The binder covers a long stretch of the bacterial nitrous oxide reductase accessory protein NosL. This surface runs from a group of helices, where exposed hydrophobic side chains lie among charged ones, across a loop to a patch of strands flanked by another helix.

Target sequence: MHIPSQLSDTSASIIDSVLRDAKKLHRTAQSKSYSSSLPILRRLLHQEVFRGLSLPALRSQSHLIQRKHILQLLALEANYTSWAQYRQAIINQPDQIHGFEQTSFAQLGYPNHWFSSLTEAQAFAKQHGGQVFAYANQGVVVPS

The starting design is a 94-residue minibinder that meets this surface mainly through its second and third helices.

Starting sequence: MSKEERRKIREIKRLIRLAKRQRRELEKLVLPPRLKRKIRKQLNWWIKYLEWLKKRGAEGMSEEMFKGIKRELKRYFRKVKRIARRYKRFLRRR

Predicted complex (target, then binder):
Amino acid sequence: MHIPSQLSDTSASIIDSVLRDAKKLHRTAQSKSYSSSLPILRRLLHQEVFRGLSLPALRSQSHLIQRKHILQLLALEANYTSWAQYRQAIINQPDQIHGFEQTSFAQLGYPNHWFSSLTEAQAFAKQHGGQVFAYANQGVVVPS
Amino acid sequence: MSKEERRKIREIKRLIRLAKRQRRELEKLVLPPRLKRKIRKQLNWWIKYLEWLKKRGAEGMSEEMFKGIKRELKRYFRKVKRIARRYKRFLRRR
């Protein structure tokens, strides 16, 4: 065990997101639903987290898939050799990943949901949240 | 329910299926974790909106509004895929 370096709030947030993604993918990899599990199993085989197995063979042994295997998958897909290396890179250079995220989110924007009237927009936002704007005879809801 | 209303409901159902397909495709893309989570929330937001329109019968919505919704949903995900390609290049340069 290495002595932990100080984690910035940015690094901790990124690491937490990877861990949450790994938890969800792990659960999905073991799902009874073939449409949900098989794409993840194919990724595991493609990245050679499990070697020498066919897709049906890995499916039949999906109980052997652990969280560490999912973290290894995510690290390999991000062009690192291990989760330890990936985690360390996040700690050392969080601003580069954060900058990419901020730039990308700005370019992506957010959906504007148009309604035939302001009243309809207000009804939707009351139930589902978001900010309402009046525009001409219509309303727009944007996500918070 | 009129013939036009039934057609609009069928179109909204198709858009919901499209958004759900995009949500599934999102999980295959290589993206920064926080960005992927944010996109997932926005696609879920799209689905909530479309489901709400379906329940309201799409009454009062013009054909141009439906075309706009379809165009915007497709454009949104094209941007997502472009960002994912950019991120893969960014990772290779590190």
């Amino acid at each position: 065990m290495h002595i932990p370096s100080q984690l910035s709030d940015t690094s901790a947030s990124i690491i937490d997101s990877v861990l949450r993604d790994a938890k969800k993918l792990h659960r999905t990899a073991q799902s009874k639903s073939y449409s949900s599990s098989l794409p993840i199993l194919r990724r595991l085989l493609h990245q050679e987290v499990f070697r020498g197995l066919s897709l049906p063979a890995l499916r039949s042994q999906s109980h052997l898939i652990q969280r560490k295997h999912i973290l290894q998958l995510l690290a390999l897909e991000a062009n690192y050799t291990s989760w330890a290396q990936y985690r360390q890179a996040i700690i050392n250079q969080p601003d580069q990943i954060h900058g990419f995220e901020q730039t990308s989110f700005a370019q992506l924007g957010y959906p504007n949901h148009w309604f035939s009237s302001l009243t309809e927009a207000q009804a939707f936002a009351k139930q589902h949240g978001g900010q309402v704007f009046a525009y001409a005879n219509q309303g727009v809801v944007v996500p918070s | 329910m009129s013939k036009e209303e039934r057609r609009k409901i069928r179109e909204i159902k198709r858009l919901i299926r499209l958004a759900k397909r995009q949500r599934r495709e999102l999980e295959k893309l290589v993206l920064p974790p926080r960005l992927k989570r944010k996109i997932r929330k926005q696609l879920n937001w799209w689905i909530k909106y479309l489901e709400w329109l379906k329940k309201r019968g799409a009454e009062g919505m013009s054909e141009e509004m439906f075309k706009g919704i379809k165009r915007e949903l497709k454009r949104y995900f094209r941007k997502v895929k472009r960002i994912a390609r950019r991120y893969k290049r960014f990772l290779r340069r590190r």

All structures and binding effects described here are computed predictions, and none has been measured. Each step makes one or two replacements in the baseline, the best design so far, and these carry forward only if the result is superior.

## Step 1: Glu27→Asp

Glu27→Asp, in the binder's first helix, leaves the design about level by the score. The glutamate makes a backbone hydrogen bond with target Arg43, while the shorter aspartate has no lasting contact, which suggests that this bond contributes little. The baseline keeps Glu27.

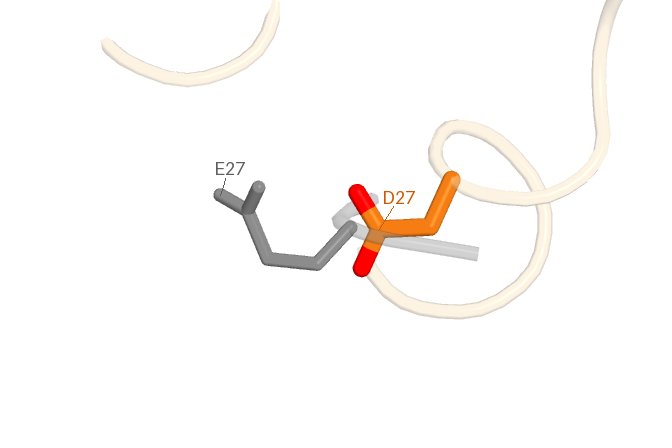
Glu27→Asp, with the old side chain gray and the new one orange; target residues, blue in close-ups, are too distant to be drawn here. In every panel, a dashed line is a polar contact in that particular model; the text goes by what most predictions agree on, which may be fewer bonds.

## Step 2: Tyr76→Phe

Tyr76→Phe, in the third helix, is inferior by the score. Either ring rests against target Leu108, so the local contacts do not explain the cost of removing the hydroxyl. Farther away, binder Arg34 loses its backbone hydrogen bond with target Glu101, and binder Phe90 shifts from target Phe100 to Ile97.

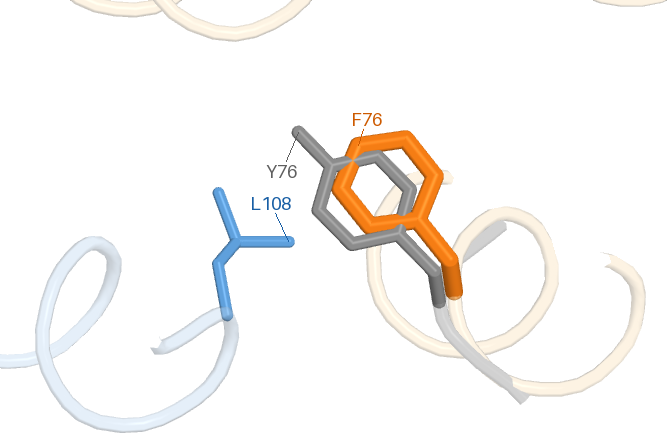
Tyr76→Phe beside target Leu108, with the old binder laid onto the new pose.

## Step 3: Tyr49→Leu

The score rates Tyr49→Leu, in the second helix, inferior to the baseline. Tyrosine lies against target His113, Trp114, Phe115 and Phe124 and hydrogen-bonds to the Trp114 backbone. Leucine keeps the other contacts but loses both links to Trp114. This aromatic patch probably prefers a ring that can also offer a polar group to the strand.

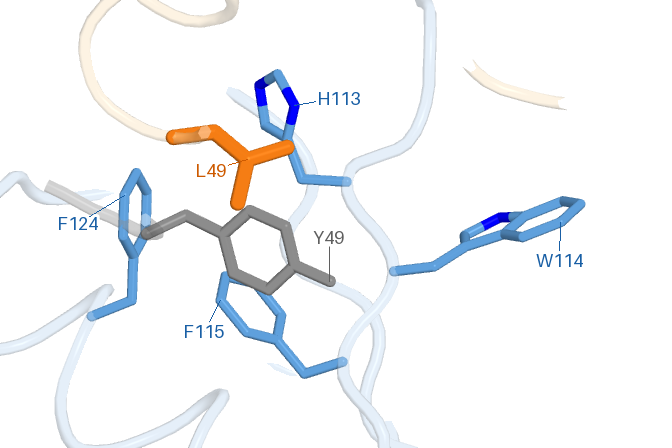
Tyr49→Leu among target His113, Trp114, Phe115 and Phe124.

## Step 4: Arg40→Pro

With Arg40→Pro in the second helix, the design is inferior by the score. Arginine forms a salt bridge with target Asp21, despite the nearby positive charge of target Lys24, and proline holds no contact. Proline also lacks the backbone hydrogen that a helix needs, so both the missing bridge and a strained helix may contribute.

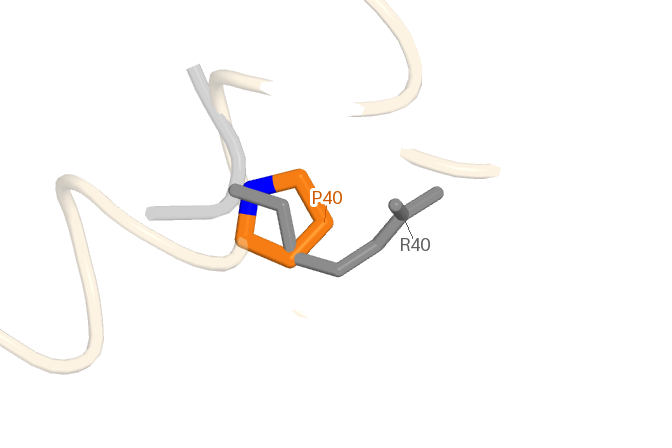
Arg40→Pro, with the old binder overlaid on the new pose and no target residue near enough to draw.

## Step 5: Lys38→Arg and Tyr76→Val

Together, Lys38→Arg and Tyr76→Val are inferior by the score. In the second helix, arginine leans on target Phe105 as lysine does, whereas the short valine gives up tyrosine's contact with target Leu108. Step 2 makes the loss of tyrosine the likelier cause, although the two replacements are not separated here.

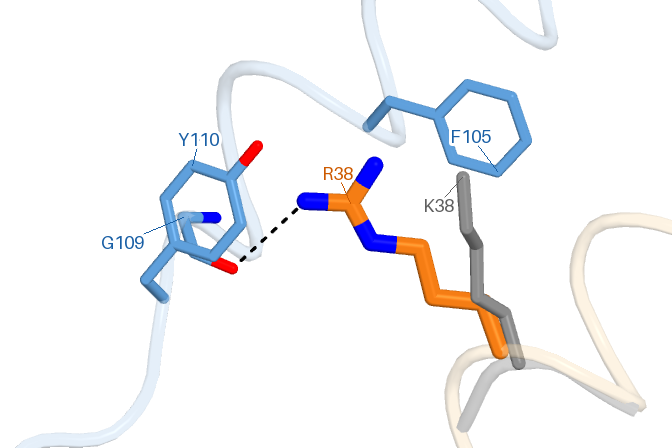
Lys38→Arg near target Phe105, Gly109 and Tyr110, with the old binder overlaid on the new pose.

## Step 6: Glu27→Trp

Glu27→Trp is superior by the score and enters the baseline. The backbone hydrogen bond with target Arg43 gives way to packing against that residue, plausibly because a broad indole ring suits arginine's flat charged group. Binder Lys48 also reaches target His128, and binder Lys79 bonds to the backbone of target Gln107, so the benefit may be partly indirect.

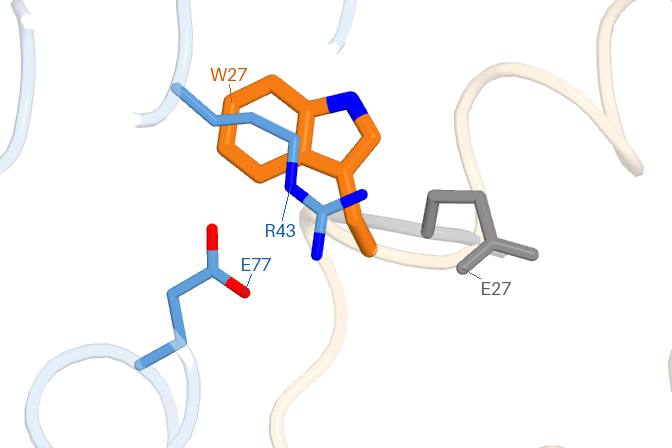
Glu27→Trp near target Arg43 and Glu77, with the old binder overlaid on the new pose.

## Step 7: Arg34→Val and Ile83→Thr

The pair Arg34→Val and Ile83→Thr is far inferior by the score. Early in the second helix, arginine hydrogen-bonds to target Ser13 and His98 and forms a salt bridge with Glu101; valine retains only packing against Glu101. In the third helix, the smaller, more polar threonine keeps target Phe100 but loses Ser104 and Leu108. Either set of losses could account for the drop.

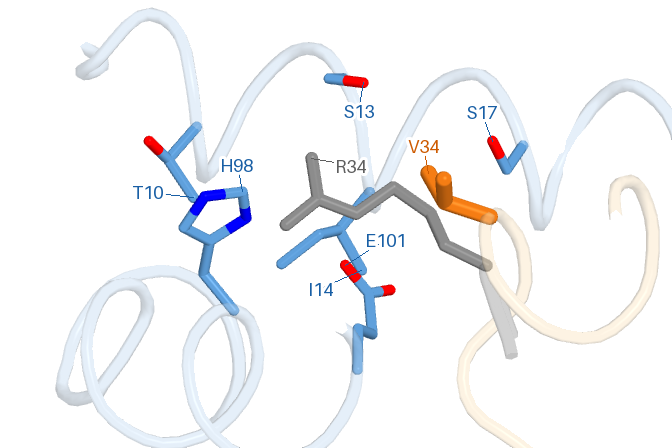
Arg34→Val with target Ser13, Ile14, Ser17, His98 and Glu101.

## Step 8: Pro33→Val

At the start of the second helix, Pro33→Val proves inferior by the score. Proline sits against target Ile14 and Val18, while valine meets Ser17, Val18 and Asp21. Trading a hydrophobic neighbor for polar ones may suit valine poorly, and proline's rigid ring may help define where the helix begins.

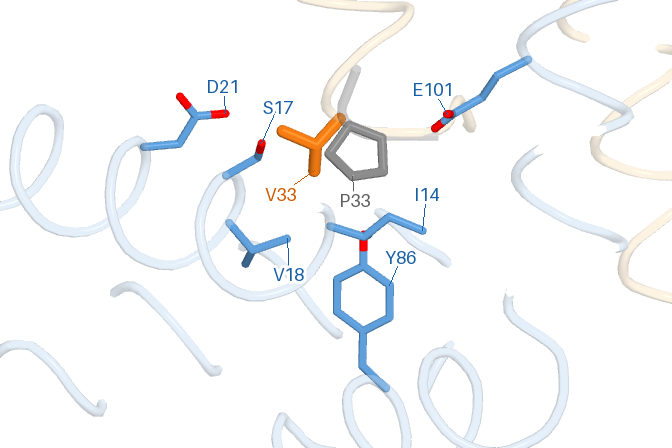
Pro33→Val with target Ile14, Ser17, Val18 and Asp21.

## Step 9: Trp45→Phe and Tyr49→His

Combining Trp45→Phe and Tyr49→His gives a design superior by the score, and both join the baseline. On this stretch of the second helix, phenylalanine keeps much of tryptophan's packing, including target His113, Phe124 and Val141, but cannot hydrogen-bond to His113. Binder His49 now supplies such a bond while preserving the one to the target Trp114 backbone that leucine loses in step 3. Binder Lys38 also gains a hydrogen bond to target Tyr110. The two rings appear to complement each other, and neither can be credited alone.

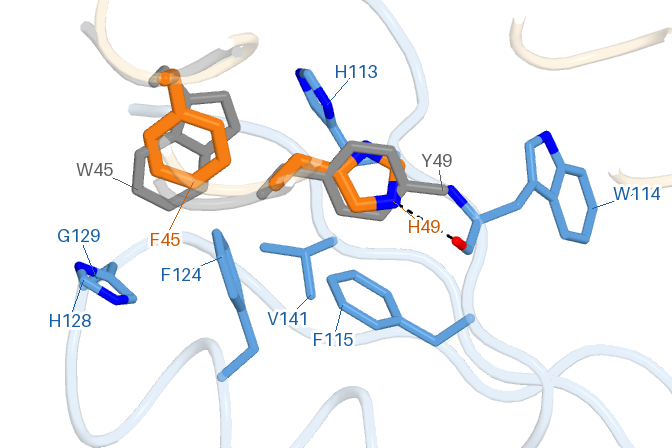
Trp45→Phe and Tyr49→His against target His113, Trp114, Phe115, Phe124 and Val141.

## Step 10: Pro33→Arg

By the score, Pro33→Arg is inferior to the new baseline. Proline's packing against target Ile14 and Val18 disappears, and arginine finds no stable partner. A long, charged side chain seems a poor match for this hydrophobic spot. Binder Trp27 also parts from target Arg43 and Glu77.

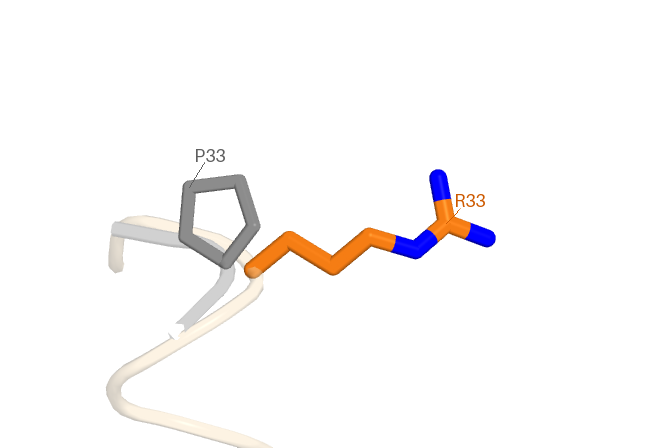
Pro33→Arg, with the old binder overlaid on the new pose and no target residue near enough to draw.

## Step 11: Tyr87→Lys

Tyr87→Lys, in the third helix, is far inferior by the score. Both side chains touch target Phe100, so that contact alone does not explain the size of the drop. A flexible, charged chain may be a poor substitute for a ring here, and the effects spread: binder Trp27 loses target Arg43 and Glu77, and binder Pro33 loses target Ile14.

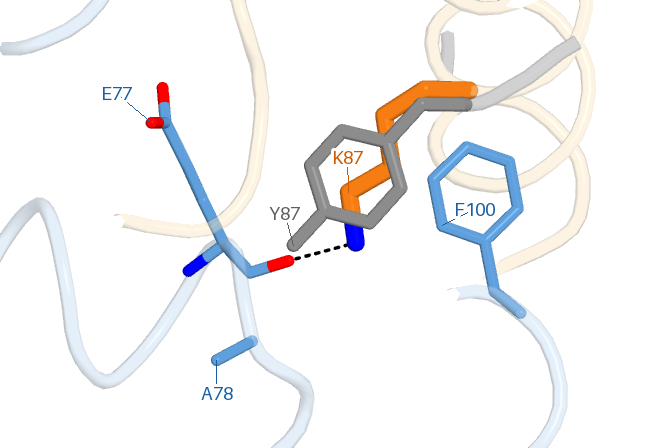
Tyr87→Lys near target Glu77, Ala78 and Phe100, with the old binder overlaid on the new pose.

## Step 12: Pro33→Lys

Pro33→Lys comes out inferior by the score. Like arginine, lysine gives up target Ile14 and Val18 and settles against nothing else. Since the hydrophobic valine also falls short, proline's compact shape or backbone constraint probably matters beyond its lack of charge.

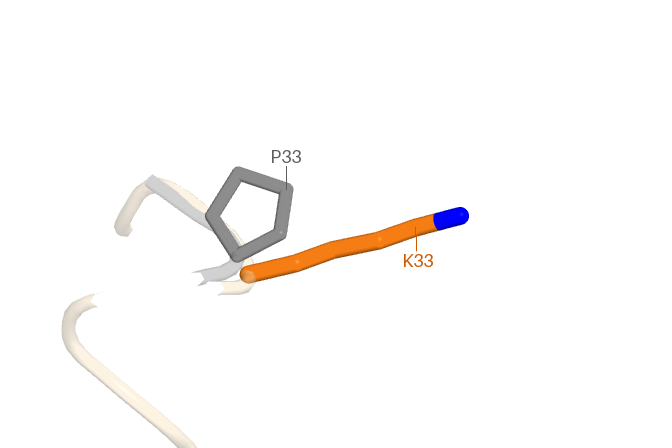
Pro33→Lys, with the old binder overlaid on the new pose and no target residue within drawing range.

## Step 13: Phe90→Ala

Late in the third helix, Phe90→Ala makes the design inferior by the score. The ring spans target Gln96 and Phe100, whereas alanine's methyl group meets only Ile97. Reduced coverage of this target helix is a likely cause, though binder Trp27 and Pro33 lose contacts too.

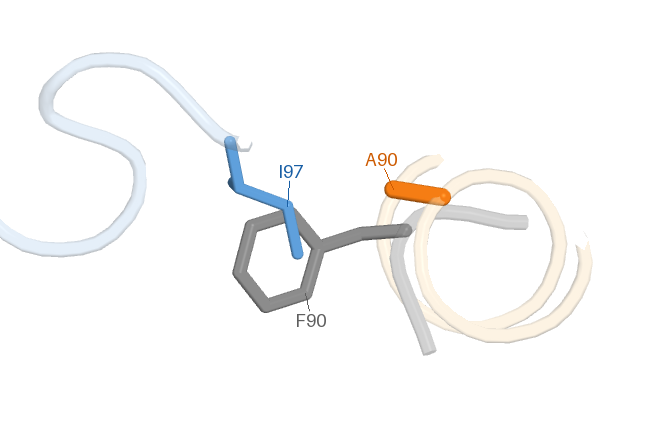
Phe90→Ala beside target Ile97, with the old binder overlaid on the new pose.

## Step 14: Ile83→Tyr and Phe90→Leu

The design carrying Ile83→Tyr and Phe90→Leu is far inferior by the score. Tyrosine keeps target Ser104, Gln107 and Leu108 but loses isoleucine's contact with Phe100. Leucine retains target Gln96 and Phe100 and adds Ile97. Both pairs that replace binder Ile83 fare very poorly, hinting that its size and shape matter, but neither isolates it.

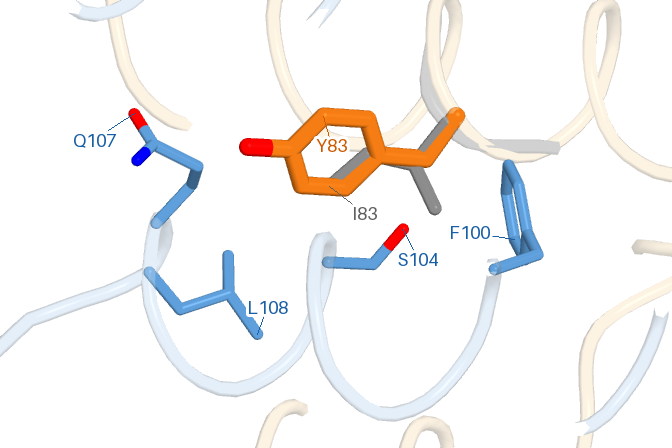
Ile83→Tyr with target Phe100, Ser104, Gln107 and Leu108, the old binder overlaid on the new pose.

## Step 15: Arg34→Ala and Arg94→Trp

Arg34→Ala with Arg94→Trp roughly ties the baseline by the score, and neither is kept. Alanine loses the bonds to target Ser13, His98 and Glu101 and only grazes the surface. At the binder's tail, tryptophan extends arginine's contact with target Gln93 to Ala89, Gln96 and Ile97. The added packing may offset the lost bonds, or binder Arg34 may matter less than its contacts suggest.

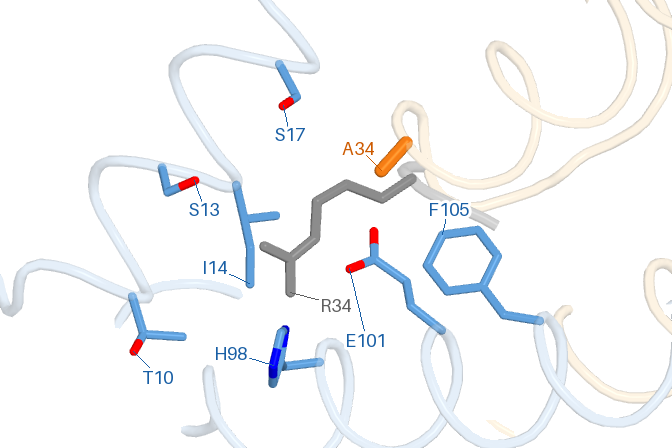
Arg34→Ala with target Ser13, Ile14, His98, Glu101 and Phe105.

## Step 16: Trp27→Glu

Trp27→Glu restores the starting residue and is about even by the score, so tryptophan stays. The indole lies against target Arg43, His46 and Glu77, while glutamate packs against Arg43 and forms a salt bridge with it. That bridge, absent from the starting design, may explain why tryptophan's advantage in step 6 does not recur.

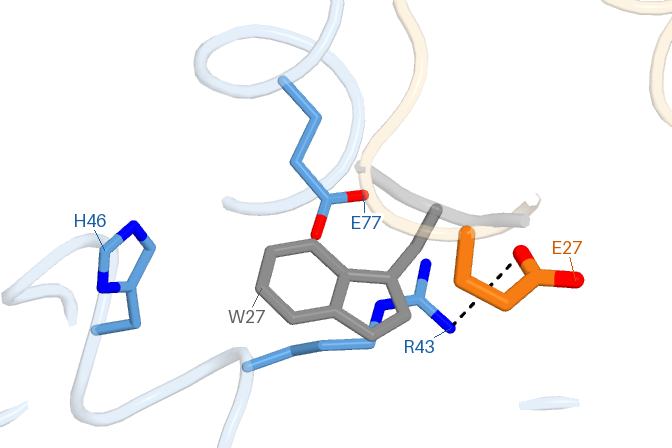
Trp27→Glu near target Arg43, His46 and Glu77.

## Step 17: Leu35→Phe

The score finds Leu35→Phe, in the second helix, inferior. Phenylalanine keeps leucine's contacts with target Ser104 and Phe105 and adds Leu108, but nearby binder Pro33 leaves target Ile14 and Val18 for Leu74. The bulkier ring may gain its contact by displacing the start of the helix.

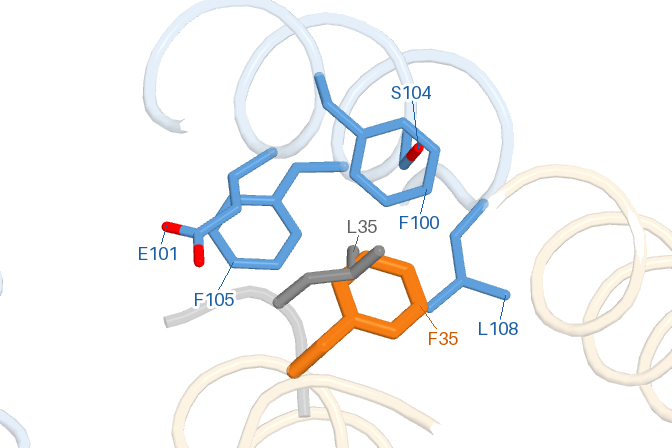
Leu35→Phe among target Phe100, Glu101, Ser104, Phe105 and Leu108.

## Step 18: Lys79→Ala and Phe90→Val

Lys79→Ala and Phe90→Val, both in the third helix, are jointly inferior by the score. Lysine bonds to the backbone of target Gln107 and lies along Leu108, residues that alanine scarcely reaches. Valine keeps target Phe100 but loses Gln96. Both shorter side chains cover less surface, and their shares of the loss are unknown.

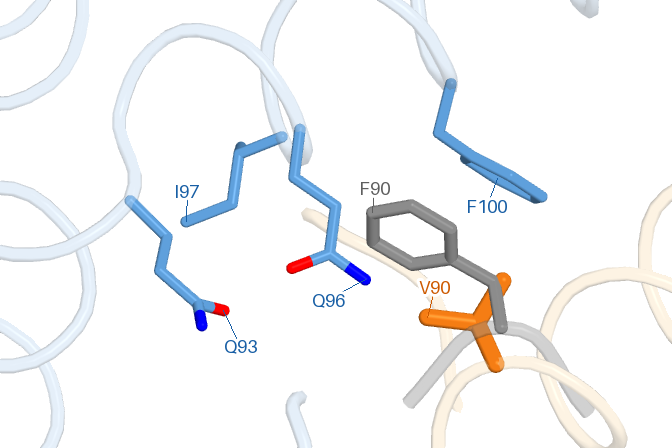
Phe90→Val with target Gln93, Gln96, Ile97 and Phe100.

## Step 19: Tyr87→Phe

Tyr87→Phe is superior by the score and becomes part of the baseline. Tyrosine touches only target Phe100, while phenylalanine also reaches Ile14 and Ile97. Removing the hydroxyl probably lets the ring settle into this hydrophobic cluster, consistent with lysine's poor showing. The first helix changes partners as well, with binder Trp27 moving from target Arg43 and Glu77 to Arg20.

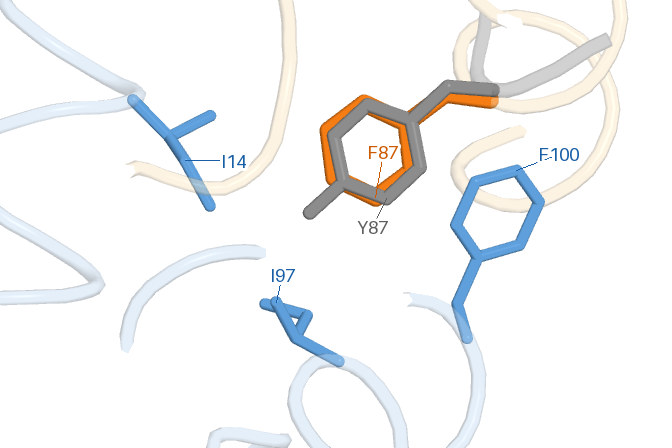
Tyr87→Phe among target Ile14, Ile97 and Phe100, with the old binder overlaid on the new pose.

## The resulting design

The best design overall comes from step 19 and carries Glu27→Trp, Trp45→Phe, Tyr49→His and Tyr87→Phe. It is far superior to the start by the score, and its interface is predicted with confidence.

Final sequence: MSKEERRKIREIKRLIRLAKRQRRELWKLVLPPRLKRKIRKQLNFWIKHLEWLKKRGAEGMSEEMFKGIKRELKRYFRKVKRIARRFKRFLRRR

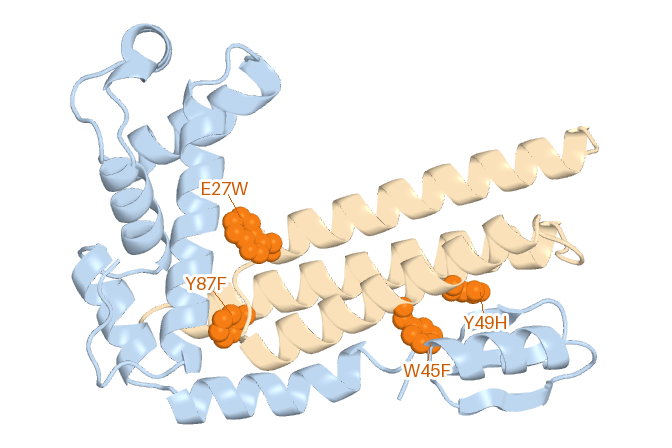
The whole final complex, with the target pale blue, the binder pale orange and side chains that differ from the start as orange spheres.

## What the predictions favor

On the target's helical surface around Ile14, Ile97, Phe100 and Leu108, the predictions favor closely fitted hydrophobic side chains. In the binder, that means phenylalanine at 87 and 90, proline at 33, leucine at 35 and, on evidence from paired replacements only, isoleucine at 83. Binder position 76 does best as tyrosine, for reasons the contacts leave unclear.

At the patch formed by target His113, Trp114, Phe115 and Phe124, the favored combination is binder Phe45 and His49, one ring for packing and another that also hydrogen-bonds to the strand. Binder position 27 is more tolerant, with tryptophan and glutamate comparable in step 16. Binder Arg34 pairs with target Glu101, but its individual value remains unresolved.

The predictions favor designs that avoid positive charge at binder positions 33 and 87, proline within the helix at 40, extra bulk at 35, a small side chain at 90, and a side chain at 49 that cannot bond to the target's backbone.